# A Minibinder at the Surface of Thioredoxin

The target was thioredoxin from Cyanophyceae.

Target sequence: MSTDTDIVTYVEESEFDVVLNGSEEKVVVVDFTATWCGPCRLVSPLMDQLAEEYKGRAKVVKVDVDSNKPIFKKYGLRSIPAVLIFKDGILAETIVGVSPYEDFSNAVQKLL

Starting binder sequence: NRSYWREIQEYIRRAYEVRDDKRERRRIFREMEEKFKDNEFWQEAIRLVREAFENGEPEEWIGFYFVQ

Modelled complex:
Amino acid sequence: MSTDTDIVTYVEESEFDVVLNGSEEKVVVVDFTATWCGPCRLVSPLMDQLAEEYKGRAKVVKVDVDSNKPIFKKYGLRSIPAVLIFKDGILAETIVGVSPYEDFSNAVQKLL
Amino acid sequence: NRSYWREIQEYIRRAYEVRDDKRERRRIFREMEEKFKDNEFWQEAIRLVREAFENGEPEEWIGFYFVQ
């Protein structure tokens, strides 16, 4: 039995460590984004697709960089979109810019 | 590899520089569309960028977030 709920949710700074270290999934994908960002609109549907394909094996979340600048700065990011992929709470992959779905899927597969 | 996005960003920058010259802007978009004509993902990306320029909102696609 499934519900029609959003799979990819926004995470705030106060929740970030718990998402990285407290999720059942060992792989956590973080999409750093903003509502003003045209290129981010190309990545967002790919994150939805990624979350659906890897449901139960990887967790996909979004961080709004305007309201969560400390996280964005912590990882040395200077532009968006940026997708950071963590394994067991440790940053393992960084994909900056727009890429086709397979780049994200392959990066997740490598870490499962 | 990542070069496709960087190539498209360069086309976007060129189109932005001549955004008030409708003929030149459209010529740049045609060049970009021809270069990526066999790639469905990038064709869709280009369509969205073209719409933004025609709707008067090209700044969302200029790299204001890329430089600080």

All structures and binding effects described here were predicted by computation, and none was measured.

## The aromatic cluster at target Val98

The first variant combined three binder replacements: Trp5→Met in helix 1, and Phe41→Met and Trp42→Phe in helix 3. It ranked far worse than the starting design, which remained the parent sequence. All three original rings had touched target Val98, with Trp5 also reaching target Pro39, and Phe41 and Trp42 reaching target Pro100. The variant had no reliable bound structure, suggesting that this nonpolar patch needed at least some of those broad rings.

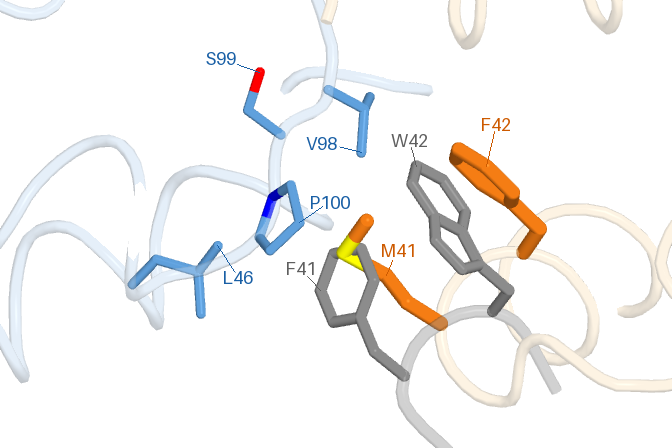
Phe41→Met and Trp42→Phe, with old side chains in gray, new ones in orange, and target Leu46, Val98, Ser99 and Pro100 in blue. Here and below, any dashes link polar atoms that lie close in one sampled model; the text counts only contacts that most of the models share.

With Arg2→His, Phe41→Met, Leu48→Phe and Glu60→Arg, predicted affinity was far lower, and the set was dropped. In the parent sequence, binder Arg2 and Glu60 formed salt bridges with target Asp103 and Arg41, respectively, and binder Leu48 lay against target Leu42. Arginine at position 60 might have turned an attraction into a repulsion, but the variant's placement was too uncertain to tell.

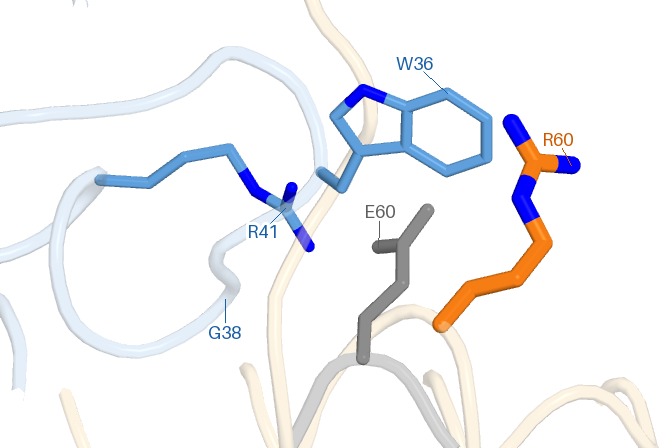
Glu60→Arg near target Trp36, Gly38 and Arg41, with the variant laid onto the earlier design's pose.

## Helix 4 and the loop before it

The single replacement Phe66→Tyr, in helix 4, ranked better and entered the parent sequence. Phenylalanine had rested on target Ser79, whereas tyrosine lay against the neighboring Arg78. A ring bearing a hydroxyl may have been better suited to this polar target loop.

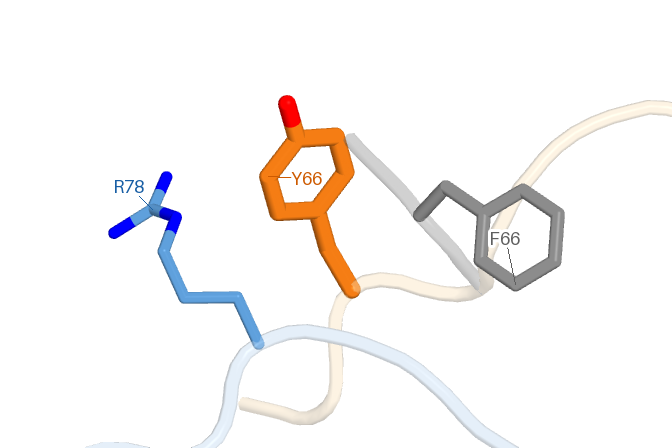
Phe66→Tyr beside target Arg78, with the old binder laid onto the new pose.

Phe41→Met, Phe64→Ile and Tyr65→Met were together computed to be highly unfavorable and were not kept. In helix 4, Phe64 had touched target Ser79, and Tyr65 had met target Trp36 and Ile80. No dependable complex emerged. Rings had been removed from two separate parts of the interface, so the loss could not be assigned to either.

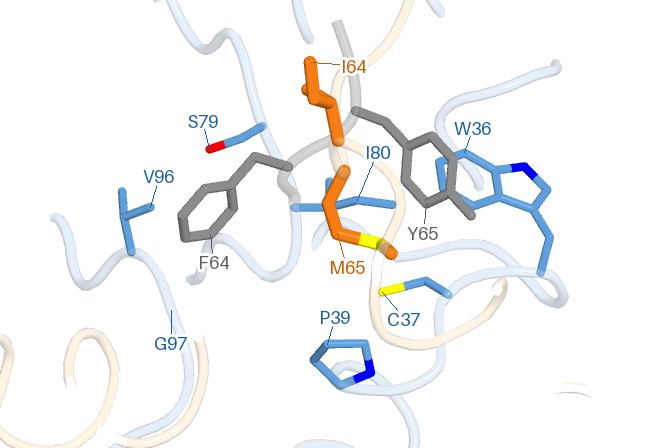
Tyr65→Met and Phe64→Ile among target residues including Trp36, Ser79 and Ile80.

Computed binding went down steeply with Phe41→Ile, Glu57→Asp and Phe64→Tyr, leaving the parent sequence unchanged. The variant could not be placed with confidence. Binder Glu57, in a loop, had made no lasting contact, and position 64 kept its ring. Suspicion therefore fell on the branched isoleucine at position 41, which may have fitted poorly where a flat ring had covered target Val98 to Pro100.

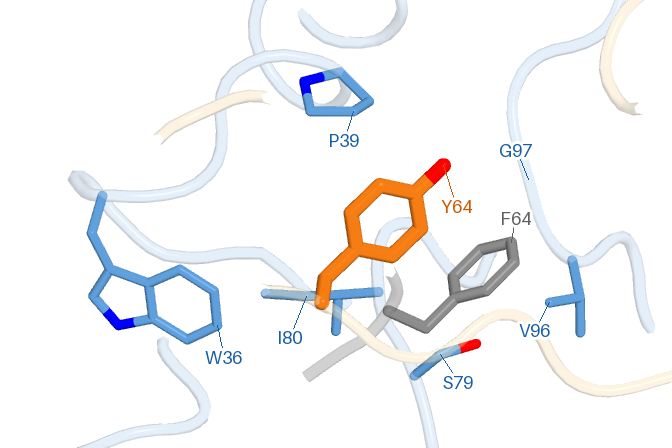
Phe64→Tyr with nearby target residues including Trp36, Pro39, Ser79 and Ile80.

A variant carrying Arg2→Ile, Trp42→Met and Trp61→Leu ranked far worse and was set aside. Binder Arg2 had by then only grazed the target, but Trp42 had covered target Val98 and Pro100, and the loop residue Trp61 had spanned target Gly38, Pro39 and Leu42. The lack of a well-defined complex plausibly reflected the loss of these large indole surfaces, although neither replacement was tried alone.

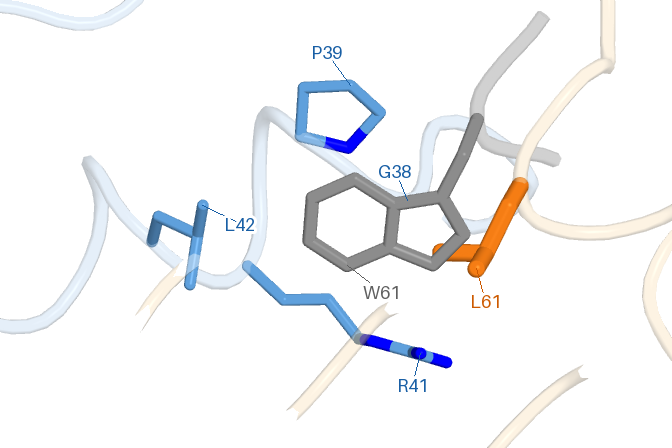
Trp61→Leu beside target Gly38, Pro39, Arg41 and Leu42.

## The center and rim of the interface

On its own, Phe41→Asp was expected to reduce affinity greatly, so phenylalanine stayed. Its ring had lain against target Leu46, Val98, Ser99 and Pro100. Aspartate gave up that packing and brought a negative charge near target Glu102. Lost nonpolar contact and repulsion probably both contributed, and a new contact between binder Tyr65 and target Pro39 did not compensate.

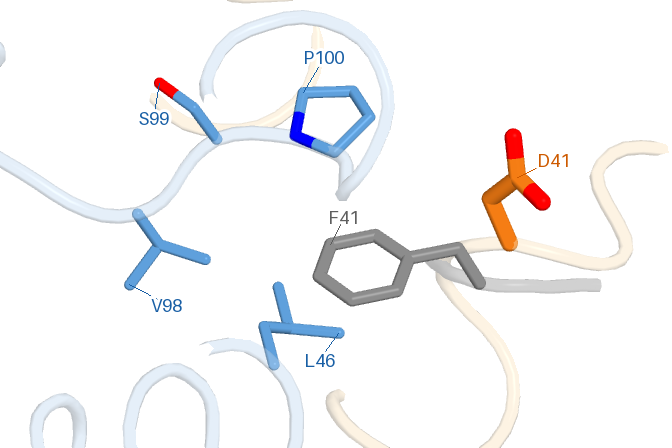
Phe41→Asp with target Leu46, Val98, Ser99 and Pro100.

Arg2→Asn, Glu24→Lys, Asn55→Arg and Val67→Leu gave a higher predicted affinity, and all four were carried forward. Binder Asn2 brushed target Val96, Val98 and Ser99, while Lys24 in helix 2 had no regular partner. Leu67 kept the valine's contact with target Phe72 but not with Lys69, and binder Tyr65 exchanged target Trp36 for Ser79. Binder Arg55 even approached the like charge of target Arg41. These contacts did not explain the gain.

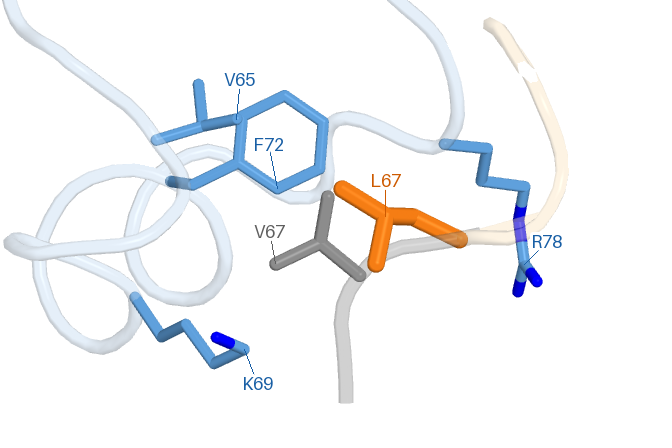
Val67→Leu near target Val65, Lys69, Phe72 and Arg78.

## Helix 3 against target Leu42

Glu10→Lys, Arg25→Trp and Leu48→Val left computed binding about level and were not adopted. Binder positions 10 and 25, in helices 1 and 2, had no persistent target contact before or after. Valine at position 48 still reached target Leu42, suggesting that a shorter nonpolar side chain sufficed. Binder Asn2 gained a hydrogen bond to the backbone of target Val96, without evident net benefit.

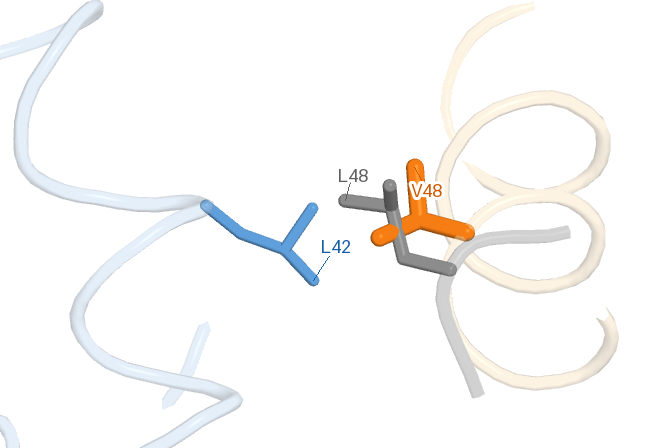
Leu48→Val beside target Leu42.

Ala45→Val alone was computed to be unfavorable, and the parent sequence stood. Both side chains touched target Leu42, but in the variant binder Phe41 lost its contact with target Leu46. The extra bulk may have been awkward to accommodate among the existing side chains of helix 3.

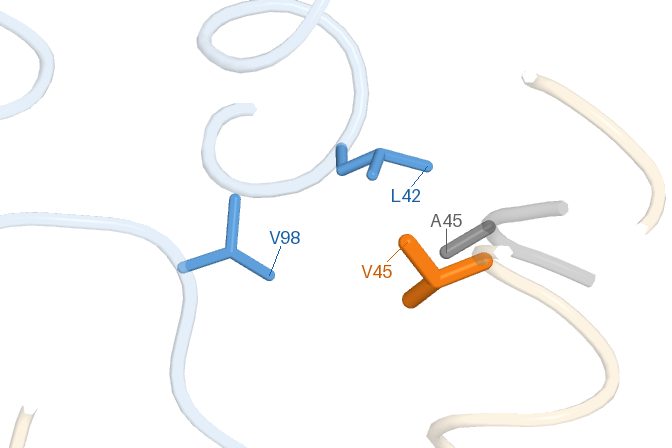
Ala45→Val with target Leu42 and Val98.

When Ala45→Val was joined by Leu48→Val and Val49→Ala, computed binding went up, and this variant became the parent sequence. Binder Val45 and Val48 both met target Leu42, while position 49 made no regular target contact in either form. A replacement that had been unfavorable alone was thus part of a favorable set. One interpretation was that smaller side chains a helical turn away made room for Val45.

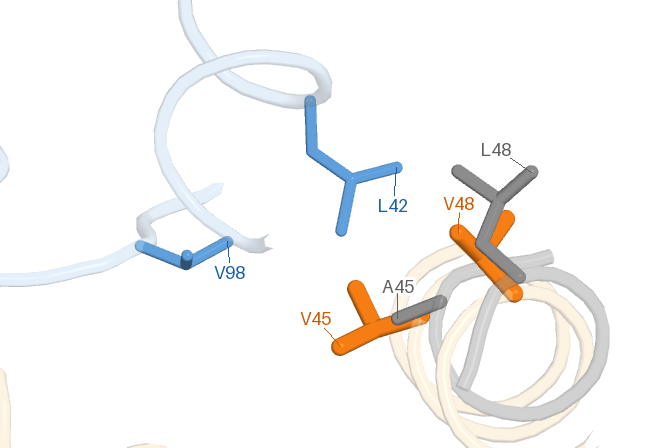
Ala45→Val and Leu48→Val with target Leu42 and Val98.

## Contacts around target Trp36, Phe72 and Pro100

Predicted affinity was far lower after Asn2→Leu, Phe41→His, Glu60→Tyr and Leu67→Ala, and none was retained. The set put a more polar ring at position 41, removed the charge that had paired with target Arg41, and shortened the side chain that had met target Phe72. With no trustworthy bound arrangement, these possible causes could not be separated.

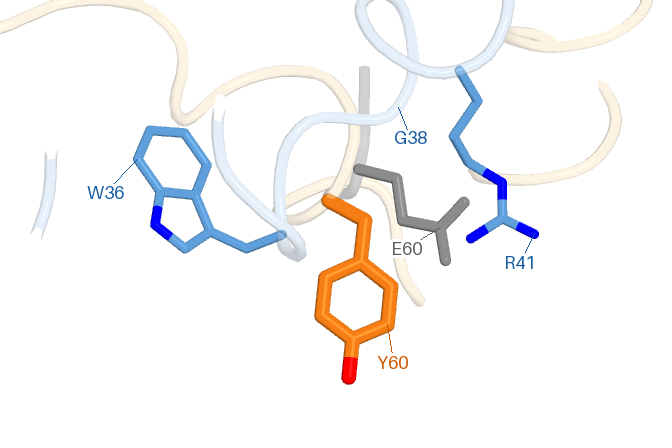
Glu60→Tyr near target Trp36, Gly38 and Arg41.

The combination of Asn2→Gln, Val48→Ile, Tyr66→Ser and Leu67→Ile ranked worse and was discarded. In the parent sequence, Tyr66 now nestled against target Trp36, Val65 and Phe72 and hydrogen-bonded to target Asp66. Serine kept none of this. The other positions held or added contacts: Gln2 bonded to the backbone of target Val96, Ile48 stayed on target Leu42, and Ile67 reached target Trp36 as well as Phe72. The missing ring was therefore the likeliest cause.

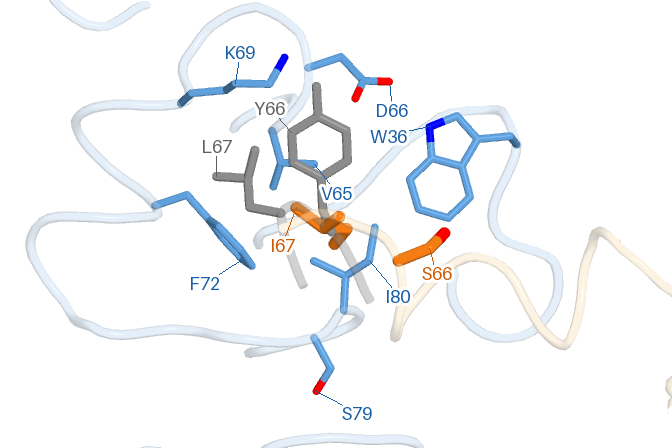
Leu67→Ile and Tyr66→Ser among target residues including Trp36, Val65, Asp66 and Phe72.

Phe41→Met, this time by itself, was expected to reduce affinity and was not kept. Methionine touched target Val98, Ser99 and Pro100 just as phenylalanine had, so the partners alone did not account for the difference. A rigid, flat ring may have fitted against the proline and adjoining backbone better than a flexible chain did.

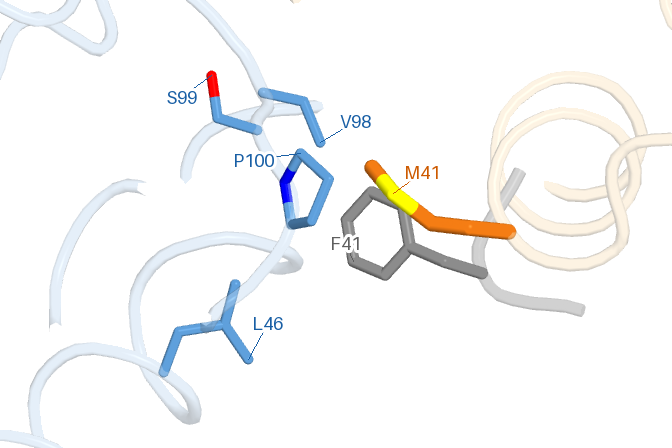
Phe41→Met with target Leu46, Val98, Ser99 and Pro100.

Arg25→Trp, Glu60→Lys, Gly63→Ala and Phe64→Tyr were computed to be roughly neutral, and the parent sequence was retained. Binder Lys60 lost the salt bridge to target Arg41 but preserved the backbone hydrogen bond with target Gly38. Ala63 made fuller contact with target Trp36 than glycine had, Tyr64 stayed on target Ser79, and Trp25 found no partner. The salt bridge was apparently either dispensable or offset by the other replacements.

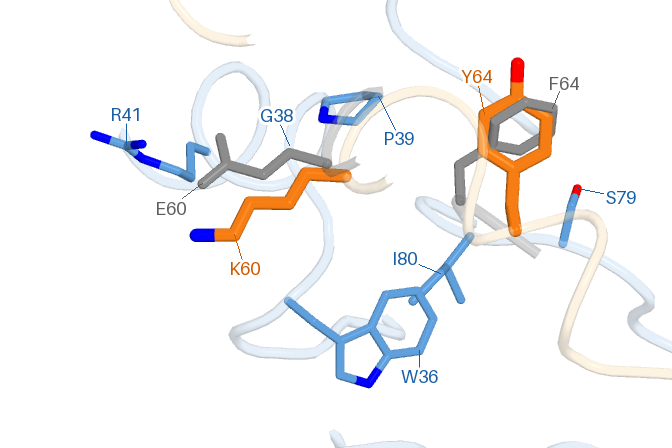
Glu60→Lys and Phe64→Tyr near target residues including Gly38, Arg41 and Ser79.

With Trp5→Asn, Phe41→Leu, Glu60→Phe and Leu67→Tyr, computed binding went down sharply, and the variant was abandoned. Its position on the target was unresolved. Like the first variant, it lacked both Trp5 and Phe41, which had shared target Val98. Their loss was a plausible cause, though the replacements facing target Arg41 and Phe72 could also have mattered.

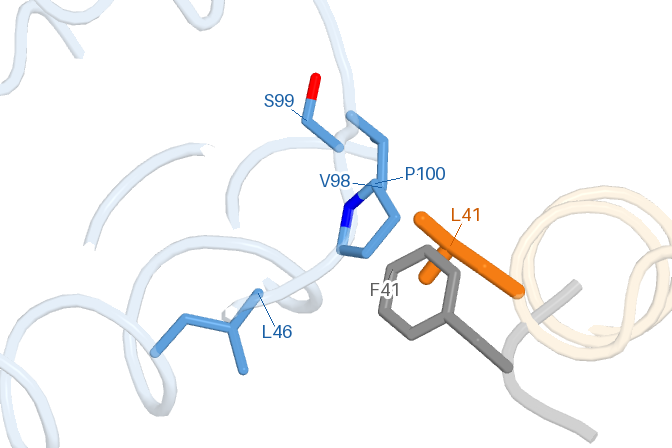
Phe41→Leu with target Leu46, Val98, Ser99 and Pro100.

Gly63→Asn, Phe64→Tyr and Leu67→Gln, all in helix 4, ranked about the same as the parent sequence and did not displace it. Asn63 settled against target Trp36, and Tyr64 moved from target Ser79 to Ile80, forming a hydrogen bond between the backbones. The polar Gln67 left target Phe72 and only skimmed Lys73. These gains and losses may have cancelled.

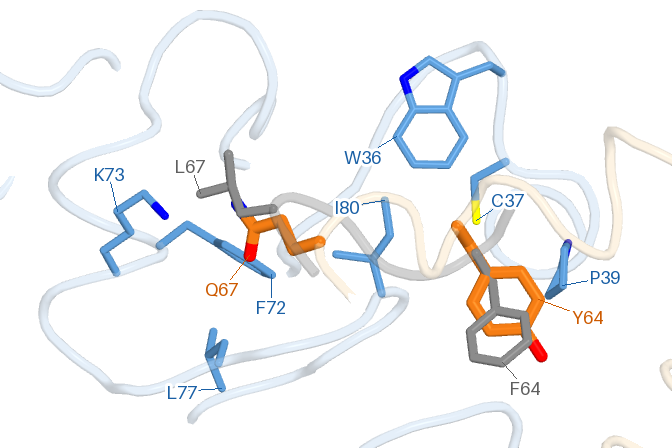
Phe64→Tyr and Leu67→Gln among target residues including Trp36, Phe72, Lys73 and Ile80.

## The two ends of the binder and helix 3

Ser3→Tyr and Tyr4→Asn in helix 1, together with Gln43→Met in helix 3, were expected to enhance affinity and passed into the parent sequence. None of these positions engaged the target consistently before or after. Binder Asn2, however, gained hydrogen bonds to target Ser99 and the backbone of target Val98. The benefit may have been indirect, through a repositioned amino terminus, and no single replacement could be credited.

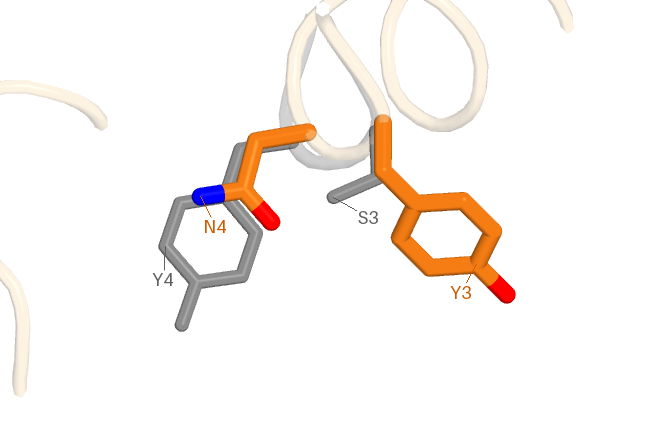
Ser3→Tyr and Tyr4→Asn, with no target residue close enough to be drawn.

The variant with Val45→Phe, Tyr66→Glu and Leu67→Gln ranked far worse and was not carried forward. Binder Phe45 reached beyond target Leu42 to Pro39 and Val98. Meanwhile Glu66 lost the tyrosine's contacts with target Trp36, Val65 and Phe72, and Gln67 lost the contact that leucine had by then made with target Arg78. The polar replacements probably released the end of helix 4, although crowding by Phe45 may also have contributed.

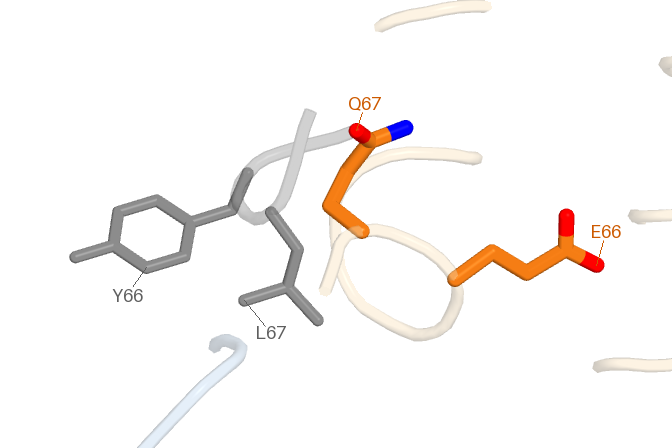
Tyr66→Glu and Leu67→Gln, with the old binder laid onto the new pose and no target residue close enough to be drawn.

## The interface as a whole

The best design was the variant that introduced Ser3→Tyr, Tyr4→Asn and Gln43→Met. It also inherited Arg2→Asn, Glu24→Lys, Ala45→Val, Leu48→Val, Val49→Ala, Asn55→Arg, Phe66→Tyr and Val67→Leu. It ranked far better than the starting design, and its interface was predicted with confidence.

Final binder sequence: NNYNWREIQEYIRRAYEVRDDKRKRRRIFREMEEKFKDNEFWMEVIRVAREAFERGEPEEWIGFYYLQ

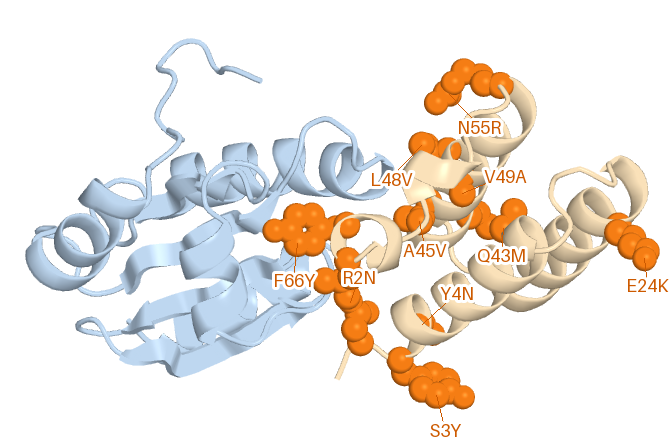
The whole final complex, with the target in pale blue, the binder in pale orange and side chains that differ from the start as orange spheres.

The predictions favored a binder that covered the target's nonpolar patches with aromatic rings. The clearest case was binder Phe41, against target Val98 to Pro100, where methionine was unfavorable and aspartate strongly so. At binder position 66, tyrosine was preferred to phenylalanine and eventually lay against target Trp36, Val65 and Phe72. The results also supported keeping Trp5 and Trp42 on target Val98, and Trp61 on target Gly38, Pro39 and Leu42, although these were only replaced in combination.

Opposite target Leu42, the predictions favored compact valines at binder positions 45 and 48, accompanied by alanine at 49. At the rim, binder Asn2 and the backbone at position 60 supplied hydrogen bonds, while the charge at 60 and the side chains at 63, 64 and 67 could vary in some combinations. The changes to avoid, by these predictions, were replacing Phe41, removing several interface rings at once, putting a small or acidic residue in place of Tyr66, and enlarging position 45 without adjusting its neighbors.